# Editing a nanobody against a pearl oyster Kunitz protein

The target was BPTI/Kunitz domain-containing protein 3 from Pinctada maxima, possibly just one domain of it.

Target sequence: QFDPSKWFMGSNLGGLQGFGVLPARCLNYLEAGYSRGNRLPSHRFFFNSTSGNCEQFVYYGRGGNRNNFRDVFKCMKSCGCKQQRNGGVPCNPPSQPVVRYYYDTFTKLCNTFQHTGCGGNSNHFKDWNDCFFTCGNGFET

Starting nanobody: QLQLVESGGGLVQAGGSMRLSCAASRNIGNFLLGWHRQAPGKQRELVAKILSGRTRYADSVKGRFTISRDNTKNTVYLQMNSLKVEDTAVYYCAARRVRSPKKYWGQGTQVTVSS

Predicted complex (target, then binder):
Amino acid sequence: QFDPSKWFMGSNLGGLQGFGVLPARCLNYLEAGYSRGNRLPSHRFFFNSTSGNCEQFVYYGRGGNRNNFRDVFKCMKSCGCKQQRNGGVPCNPPSQPVVRYYYDTFTKLCNTFQHTGCGGNSNHFKDWNDCFFTCGNGFET
Amino acid sequence: QLQLVESGGGLVQAGGSMRLSCAASRNIGNFLLGWHRQAPGKQRELVAKILSGRTRYADSVKGRFTISRDNTKNTVYLQMNSLKVEDTAVYYCAARRVRSPKKYWGQGTQVTVSS
Repeated sequence: QFDPSKWFMGSNLGGLQGFGVLPARCLNYLEAGYSRGNRLPSHRFFFNSTSGNCEQFVYYGRGGNRNNFRDVFKCMKSCGCKQQRNGGVPCNPPSQPVVRYYYDTFTKLCNTFQHTGCGGNSNHFKDWNDCFFTCGNGFET
Repeated sequence: QLQLVESGGGLVQAGGSMRLSCAASRNIGNFLLGWHRQAPGKQRELVAKILSGRTRYADSVKGRFTISRDNTKNTVYLQMNSLKVEDTAVYYCAARRVRSPKKYWGQGTQVTVSS
């Protein structure tokens, strides 16, 4: 059974507490950049290593870092899908675990795991097709 | 065995529209479906994909192209609007069962956008 106490929230080591290492771009802090000239602000996504989620932010058009994606699927493919599965934390009040899906970077397939229903990270899907469409290698070799 | 046959390509003026069709030889309901294109001297690239109502597009075609499908006709479509010369390519229909690595490709249809 997954032991959520082994998850190191907020670590800059990118999930080294288990298998798999997140790409360096995923570990950069949020940098919203700055406004200059004719560059306009836009909505972007970054991977928040504390929450384990791809989150929206306003990017001001210049500067920043590579933890900056034009859409959530690029953020998930680059970062979110590469997280080790996380079964969540004990709920309060306690509840029955549910079966969910995660993307396994080793097998390159979506598999089931038990989830508490509380906590966890974004490598977590309610059905296999959502997992595969988001994380899978589709038409790639 | 799954066979895919593209149609609807041809010559079109920039700014125009065109719809490509891809007929499948059997039911496609359990497949990831997509359109790819290959311009001369370039690698084949994904244009759009669809699975169970979920769609995703290449950045270069977002807002201009729409993928859709008709399961009763075993056909997938690519509606291409506001065409640009850069869209000139051979367009290929592709399919894959989601739990299998086997990929099926059509023969392609030429789209030429003139200025």

The target site included a helical stretch carrying Trp128, Asn129, Asp130, Phe132 and Phe133, a loop from Asn137 to Thr141, and a patch around Asp71 and Phe73. Numbering ran sequentially along each chain, not by an antibody scheme. All structures and binding effects came from computation rather than experiment.

## L33V+A94I+V98M

In the starting binder, Leu33 grazed target Phe139, Ala94 packed against it, and Val98 lay on target Trp128 and Phe132. Predicted affinity fell sharply, and the edits were dropped. No reliable pose emerged to show which was responsible.

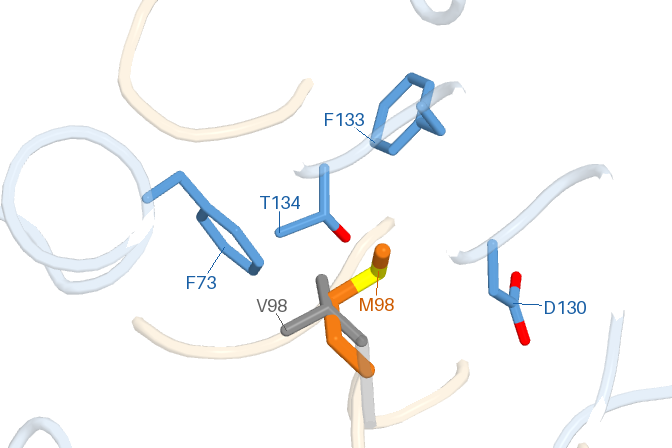
V98M near target Phe73, Asp130 and Phe133, with the old binder overlaid on the new pose (old side chain gray, new orange, target blue). Throughout, dashed lines are the polar contacts of just the one model drawn; the text counts only contacts that most of the models share.

## K49I+L51H+K103N

Binder Lys49 and Leu51 in CDR2 rested on target Phe133, with Leu51 also touching Asn129. In CDR3, Lys103 met target Phe139 and the Glu140 backbone. By the model, this variant was far less likely to bind, so the starting design remained the running best. Its placement was too uncertain to explain the loss.

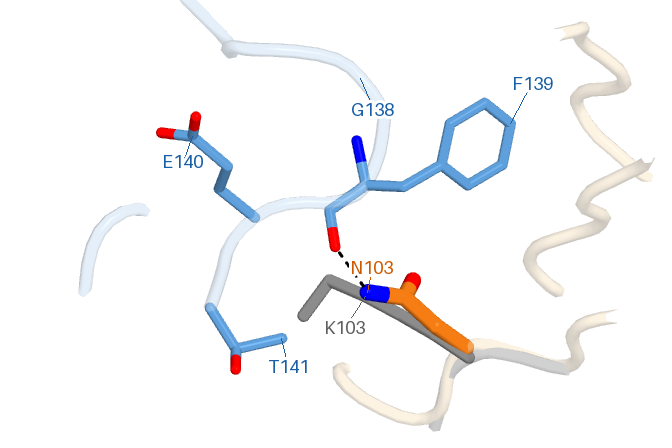
K103N near target Phe139 and Glu140, with the old binder overlaid on the new pose.

## R54N+R56Y+K103L

In CDR2, Arg54 formed salt bridges with target Asp127 and Asp130, while Arg56 lay against target Phe73 and Phe133. Binder Lys103 contacted target Phe139 and Glu140. Predicted affinity increased, making this the running best.

Asn54 hydrogen-bonded to target Asp130, Tyr56 kept both aromatic neighbours and bonded to target Asp71, and Leu103 covered target Phe139 and Thr141. Tyrosine plausibly suited a patch mixing rings with an acid, although the gain belonged to the edits as a group.

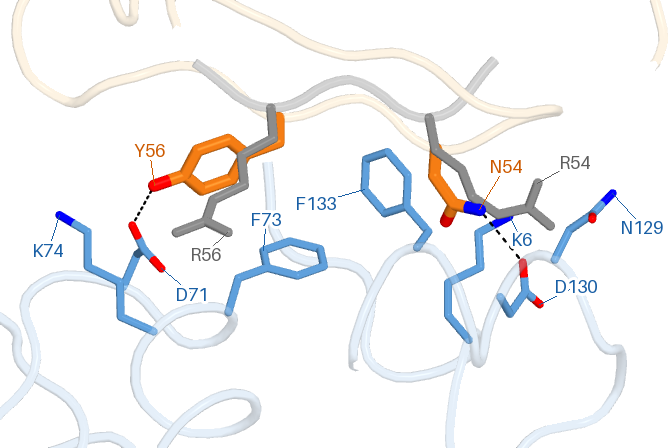
R54N+R56Y with target Asp71, Phe73, Asp130 and Phe133.

## Y56K+R96W+R99I

Binder Tyr56 touched target Asp71, Phe73 and Phe133. In CDR3, Arg96 lay on target Phe132 and bonded to Asn137 and Gly138, while Arg99 met target Trp128. The combination was predicted to be severely damaging and was discarded. Without a dependable pose, the cause stayed open.

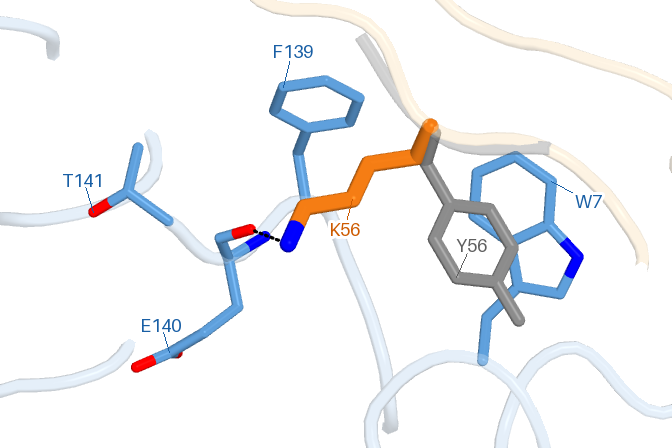
Y56K near target Trp7 and Phe139, with the old binder overlaid on the new pose.

## T55I+P101Q

Thr55 in CDR2 only brushed target Phe133, and Pro101 in CDR3 had no lasting contact. The model made this variant more likely to bind, and both edits were carried forward.

Ile55 remained peripheral, but Gln101 reached target Leu109 and Phe132 and hydrogen-bonded to Asn137. The longer, polar side chain seemed the likelier contributor, though neither edit was tried alone.

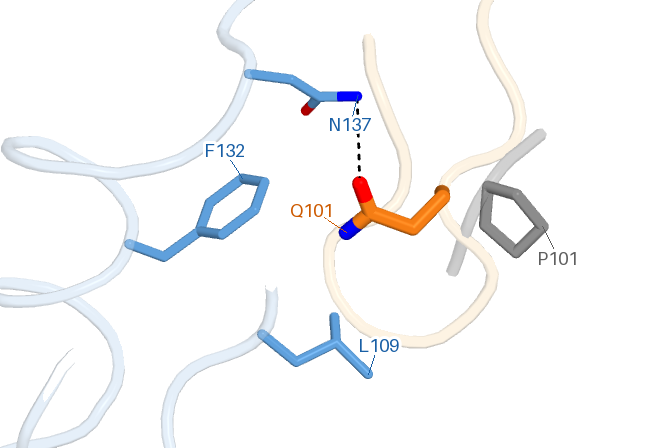
P101Q with target Leu109, Phe132 and Asn137.

## L51N

Binder Leu51 sat against target Asn129 and Phe133. The edit was predicted to be tolerated without benefit, so leucine stayed. Asn51 kept the Phe133 contact and bonded to the Asn129 backbone. Elsewhere, hydrogen bonds disappeared and salt bridges formed, perhaps cancelling out.

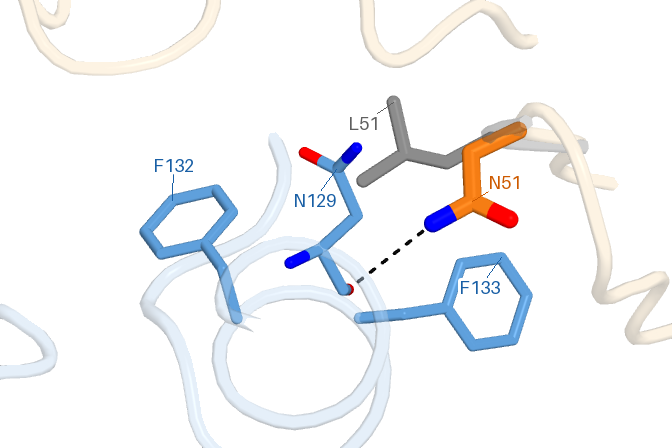
L51N with target Asn129, Phe132 and Phe133.

## N54R

Binder Asn54 hydrogen-bonded to target Lys6 and Asp130 and touched Phe133. Restoring arginine left predicted affinity about level, and asparagine was retained.

Arg54 recovered its salt bridges to target Asp127 and Asp130. Either way of engaging Asp130 appeared adequate, suggesting that R54N had not driven the earlier gain.

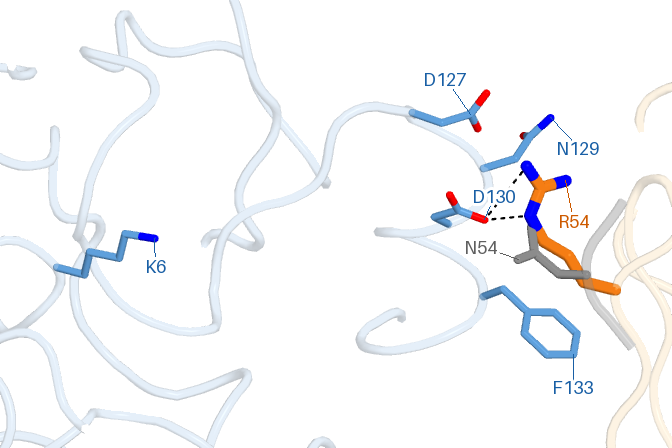
N54R with target Lys6, Asp127 and Asp130.

## Y56F+R96N

Binder Tyr56 hydrogen-bonded to target Asp71. Binder Arg96 lay on target Phe132 and bonded to Asn137 and the Gly138 and Glu140 backbone. Predicted affinity decreased slightly, and the pair was set aside.

Phe56 preserved the packing but lacked the hydroxyl for Asp71. Asn96 held Asn137 and Gly138 while losing Phe132 and Glu140. This variant alone could not separate those effects.

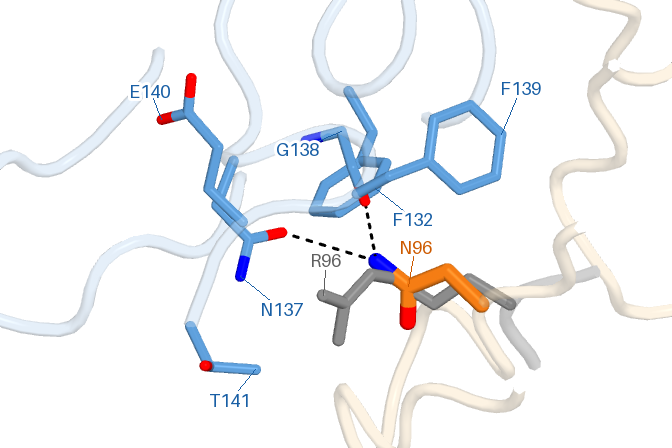
R96N with target Phe132, Asn137, Gly138 and Glu140.

## R96N

Binder Arg96, spanning target Phe132 and the following loop, was now replaced alone. The variant was about as likely to bind, by the model, and was not adopted.

Asn96 bonded to target Asn137 and Gly138 and touched Phe139, so a neutral polar group apparently sufficed. By inference, Y56F explained the preceding slight loss, though the Asp71 bond had also vanished in L51N without a net cost.

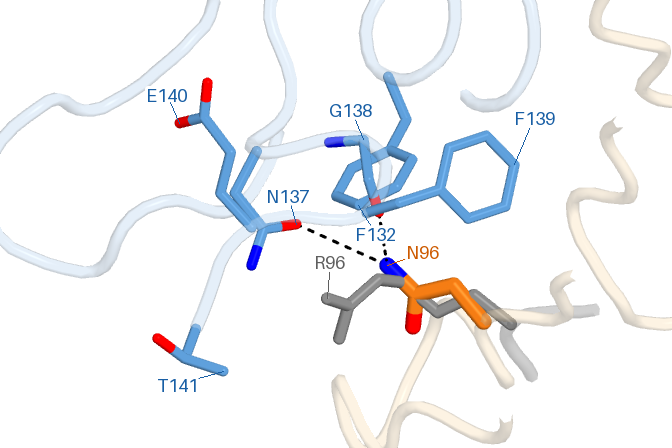
R96N with target Asn137, Gly138 and Phe139.

## R96I+L103K

Binder Arg96 hydrogen-bonded along the target loop, where binder Leu103 rested on Phe139. The pair was predicted to be damaging, leaving the running best unchanged.

Ile96 packed against target Gly138 and Phe139 without hydrogen bonds, Lys103 only skimmed the loop, and binder Trp105 lost Phe139. Lost polar contacts, poorer cover of that ring, or both could have mattered.

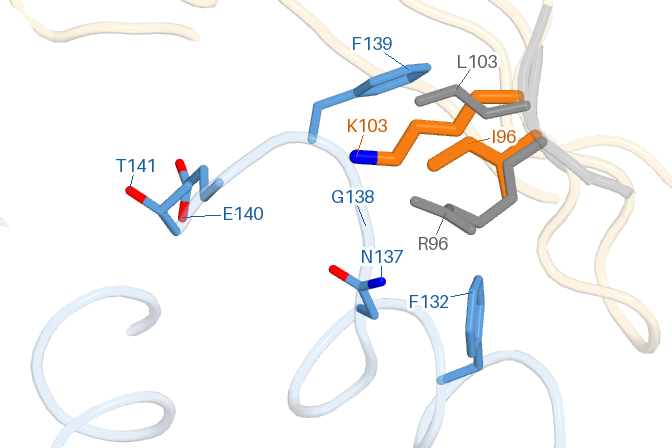
R96I+L103K with target Asn137, Gly138 and Phe139.

## L32W

Leu32 in CDR1 nestled among target Phe133, Gly138 and Phe139. A large drop in predicted affinity followed, and leucine stayed. The model gave no trustworthy pose, but tryptophan may have been too bulky for the space between helix and loop.

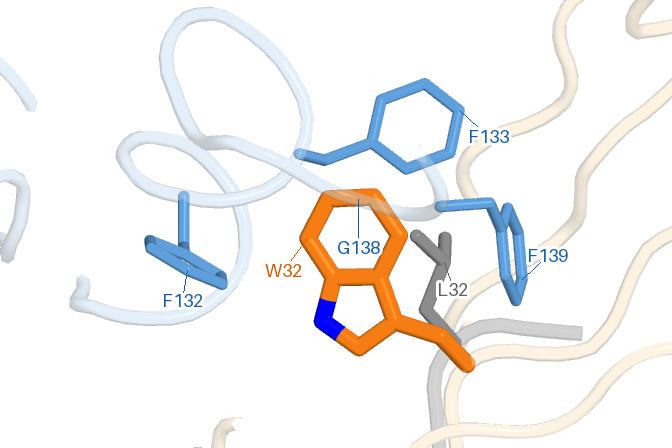
L32W with target Phe133, Gly138 and Phe139.

## N54V

Binder Asn54 offered its amide to target Lys6 and Asp130. Valine was predicted to be strongly damaging and was not kept.

Val54 retained only the packing against target Phe133. Since asparagine and arginine had fared alike, a polar partner for Asp130 was probably what valine failed to supply.

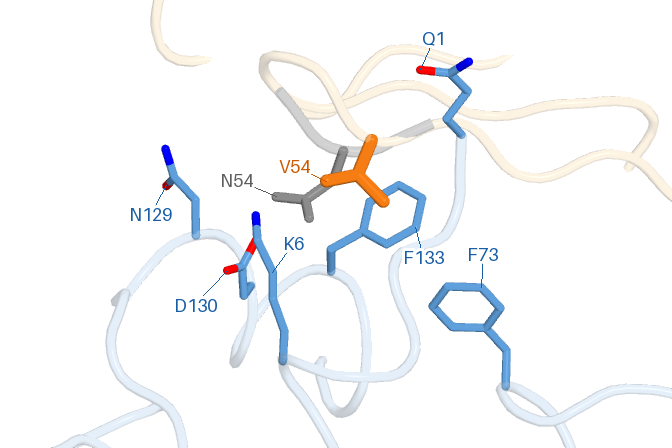
N54V with target Lys6, Asp130 and Phe133.

## K49V+N54Q

Binder Lys49 bonded to the target Phe133 backbone and lay against Phe133 and Phe139, while Asn54 engaged target Lys6 and Asp130. Binding became much less likely in the model, and neither edit survived. With no credible pose, the loss of lysine could not be separated from the lengthening of the amide.

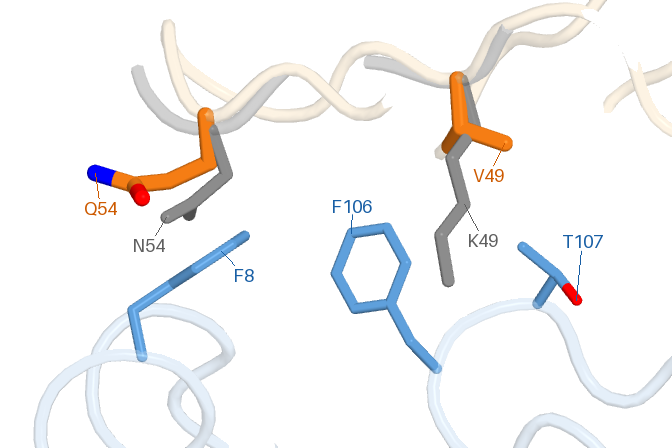
K49V+N54Q near target Phe8, Phe106 and Thr107, with the old binder overlaid on the new pose.

## I50L

Ile50 in CDR2 made only glancing contact with target Phe133. Predicted affinity hardly moved, and isoleucine remained. Leu50 was equally marginal, as might be expected of a conservative swap outside the main contacts.

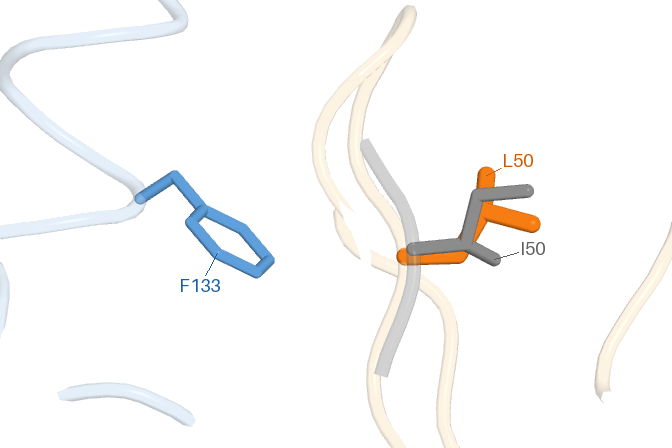
I50L with target Phe133.

## V98L

In the running best, CDR3 Val98 touched target Phe132. The edit was predicted to be slightly advantageous and was carried forward. Leu98 contacted both Trp128 and Phe132 on the target, its extra length probably helping it span the rings.

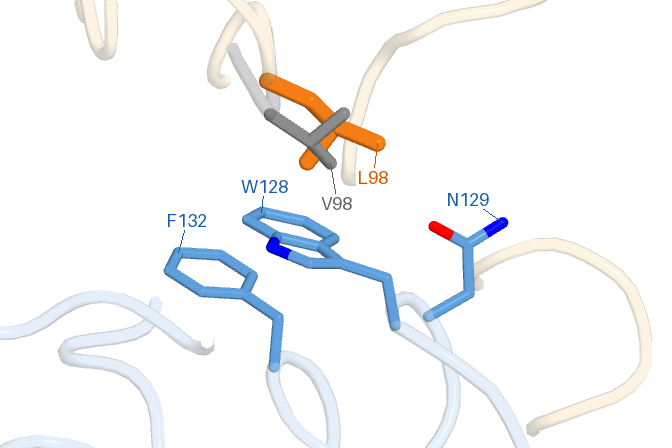
V98L with target Trp128, Asn129 and Phe132.

## S52N+A94Y

Ser52 in CDR2 hydrogen-bonded to target Asn129, and Ala94 in CDR3 sat against target Phe139. Predicted affinity decreased steeply, and the pair was discarded. No convincing pose was found. Crowding by tyrosine was plausible, but S52N could also have contributed.

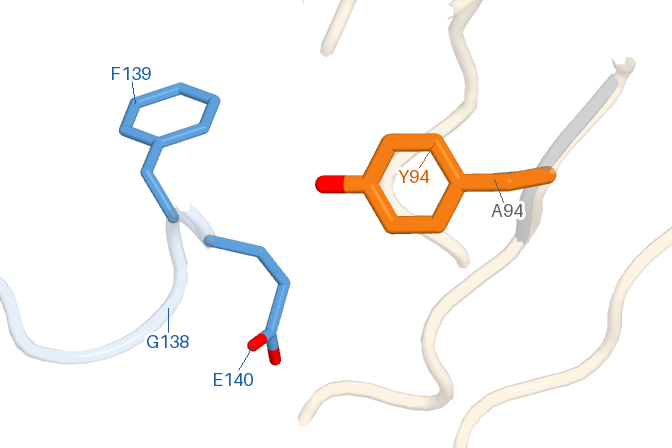
A94Y near target Gly138, Phe139 and Glu140, with the old binder overlaid on the new pose.

## The final design: R54N+T55I+R56Y+V98L+P101Q+K103L

The overall best had a confidently modelled interface and was predicted to be far more likely to bind than the start.

Final sequence: QLQLVESGGGLVQAGGSMRLSCAASRNIGNFLLGWHRQAPGKQRELVAKILSGNIYYADSVKGRFTISRDNTKNTVYLQMNSLKVEDTAVYYCAARRLRSQKLYWGQGTQVTVSS

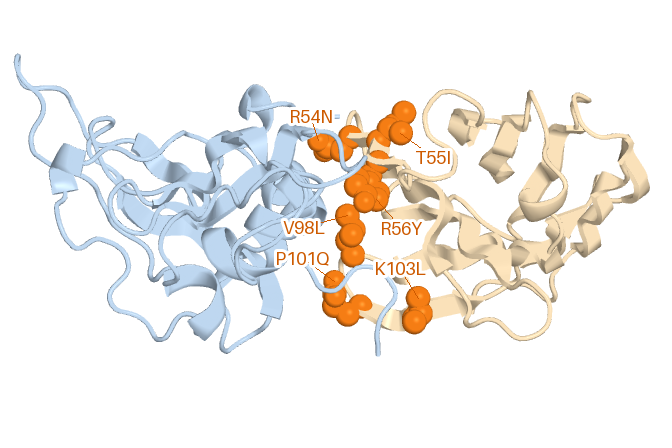
The final complex, with the target pale blue, the binder pale orange and the changed side chains as orange spheres.

## What the target wanted from a binder

The predictions favored nonpolar cover for the target's aromatic rings. Binder Leu32 and Lys49 spanned target Phe133 and Phe139, while Ala94, Leu103 and framework His36, Leu46 and Trp105 surrounded the latter. Leucine at binder position 98 reached target Trp128 and Phe132, with a small advantage over valine.

Around this core, the model favored polar partners: asparagine or arginine at 54 for target Asp130, and arginine or asparagine at 96 for target Asn137 and Gly138. Tyrosine at 56, facing target Asp71 and Phe73, and glutamine at 101, facing target Leu109 and Phe132, each belonged to a favorable combination.

The clearest things to avoid, by the predictions, were tryptophan at 32 and valine at 54. Larger residues at 94 and hydrophobic replacements at 49 or 96 also warranted caution, although they were seen only alongside other edits.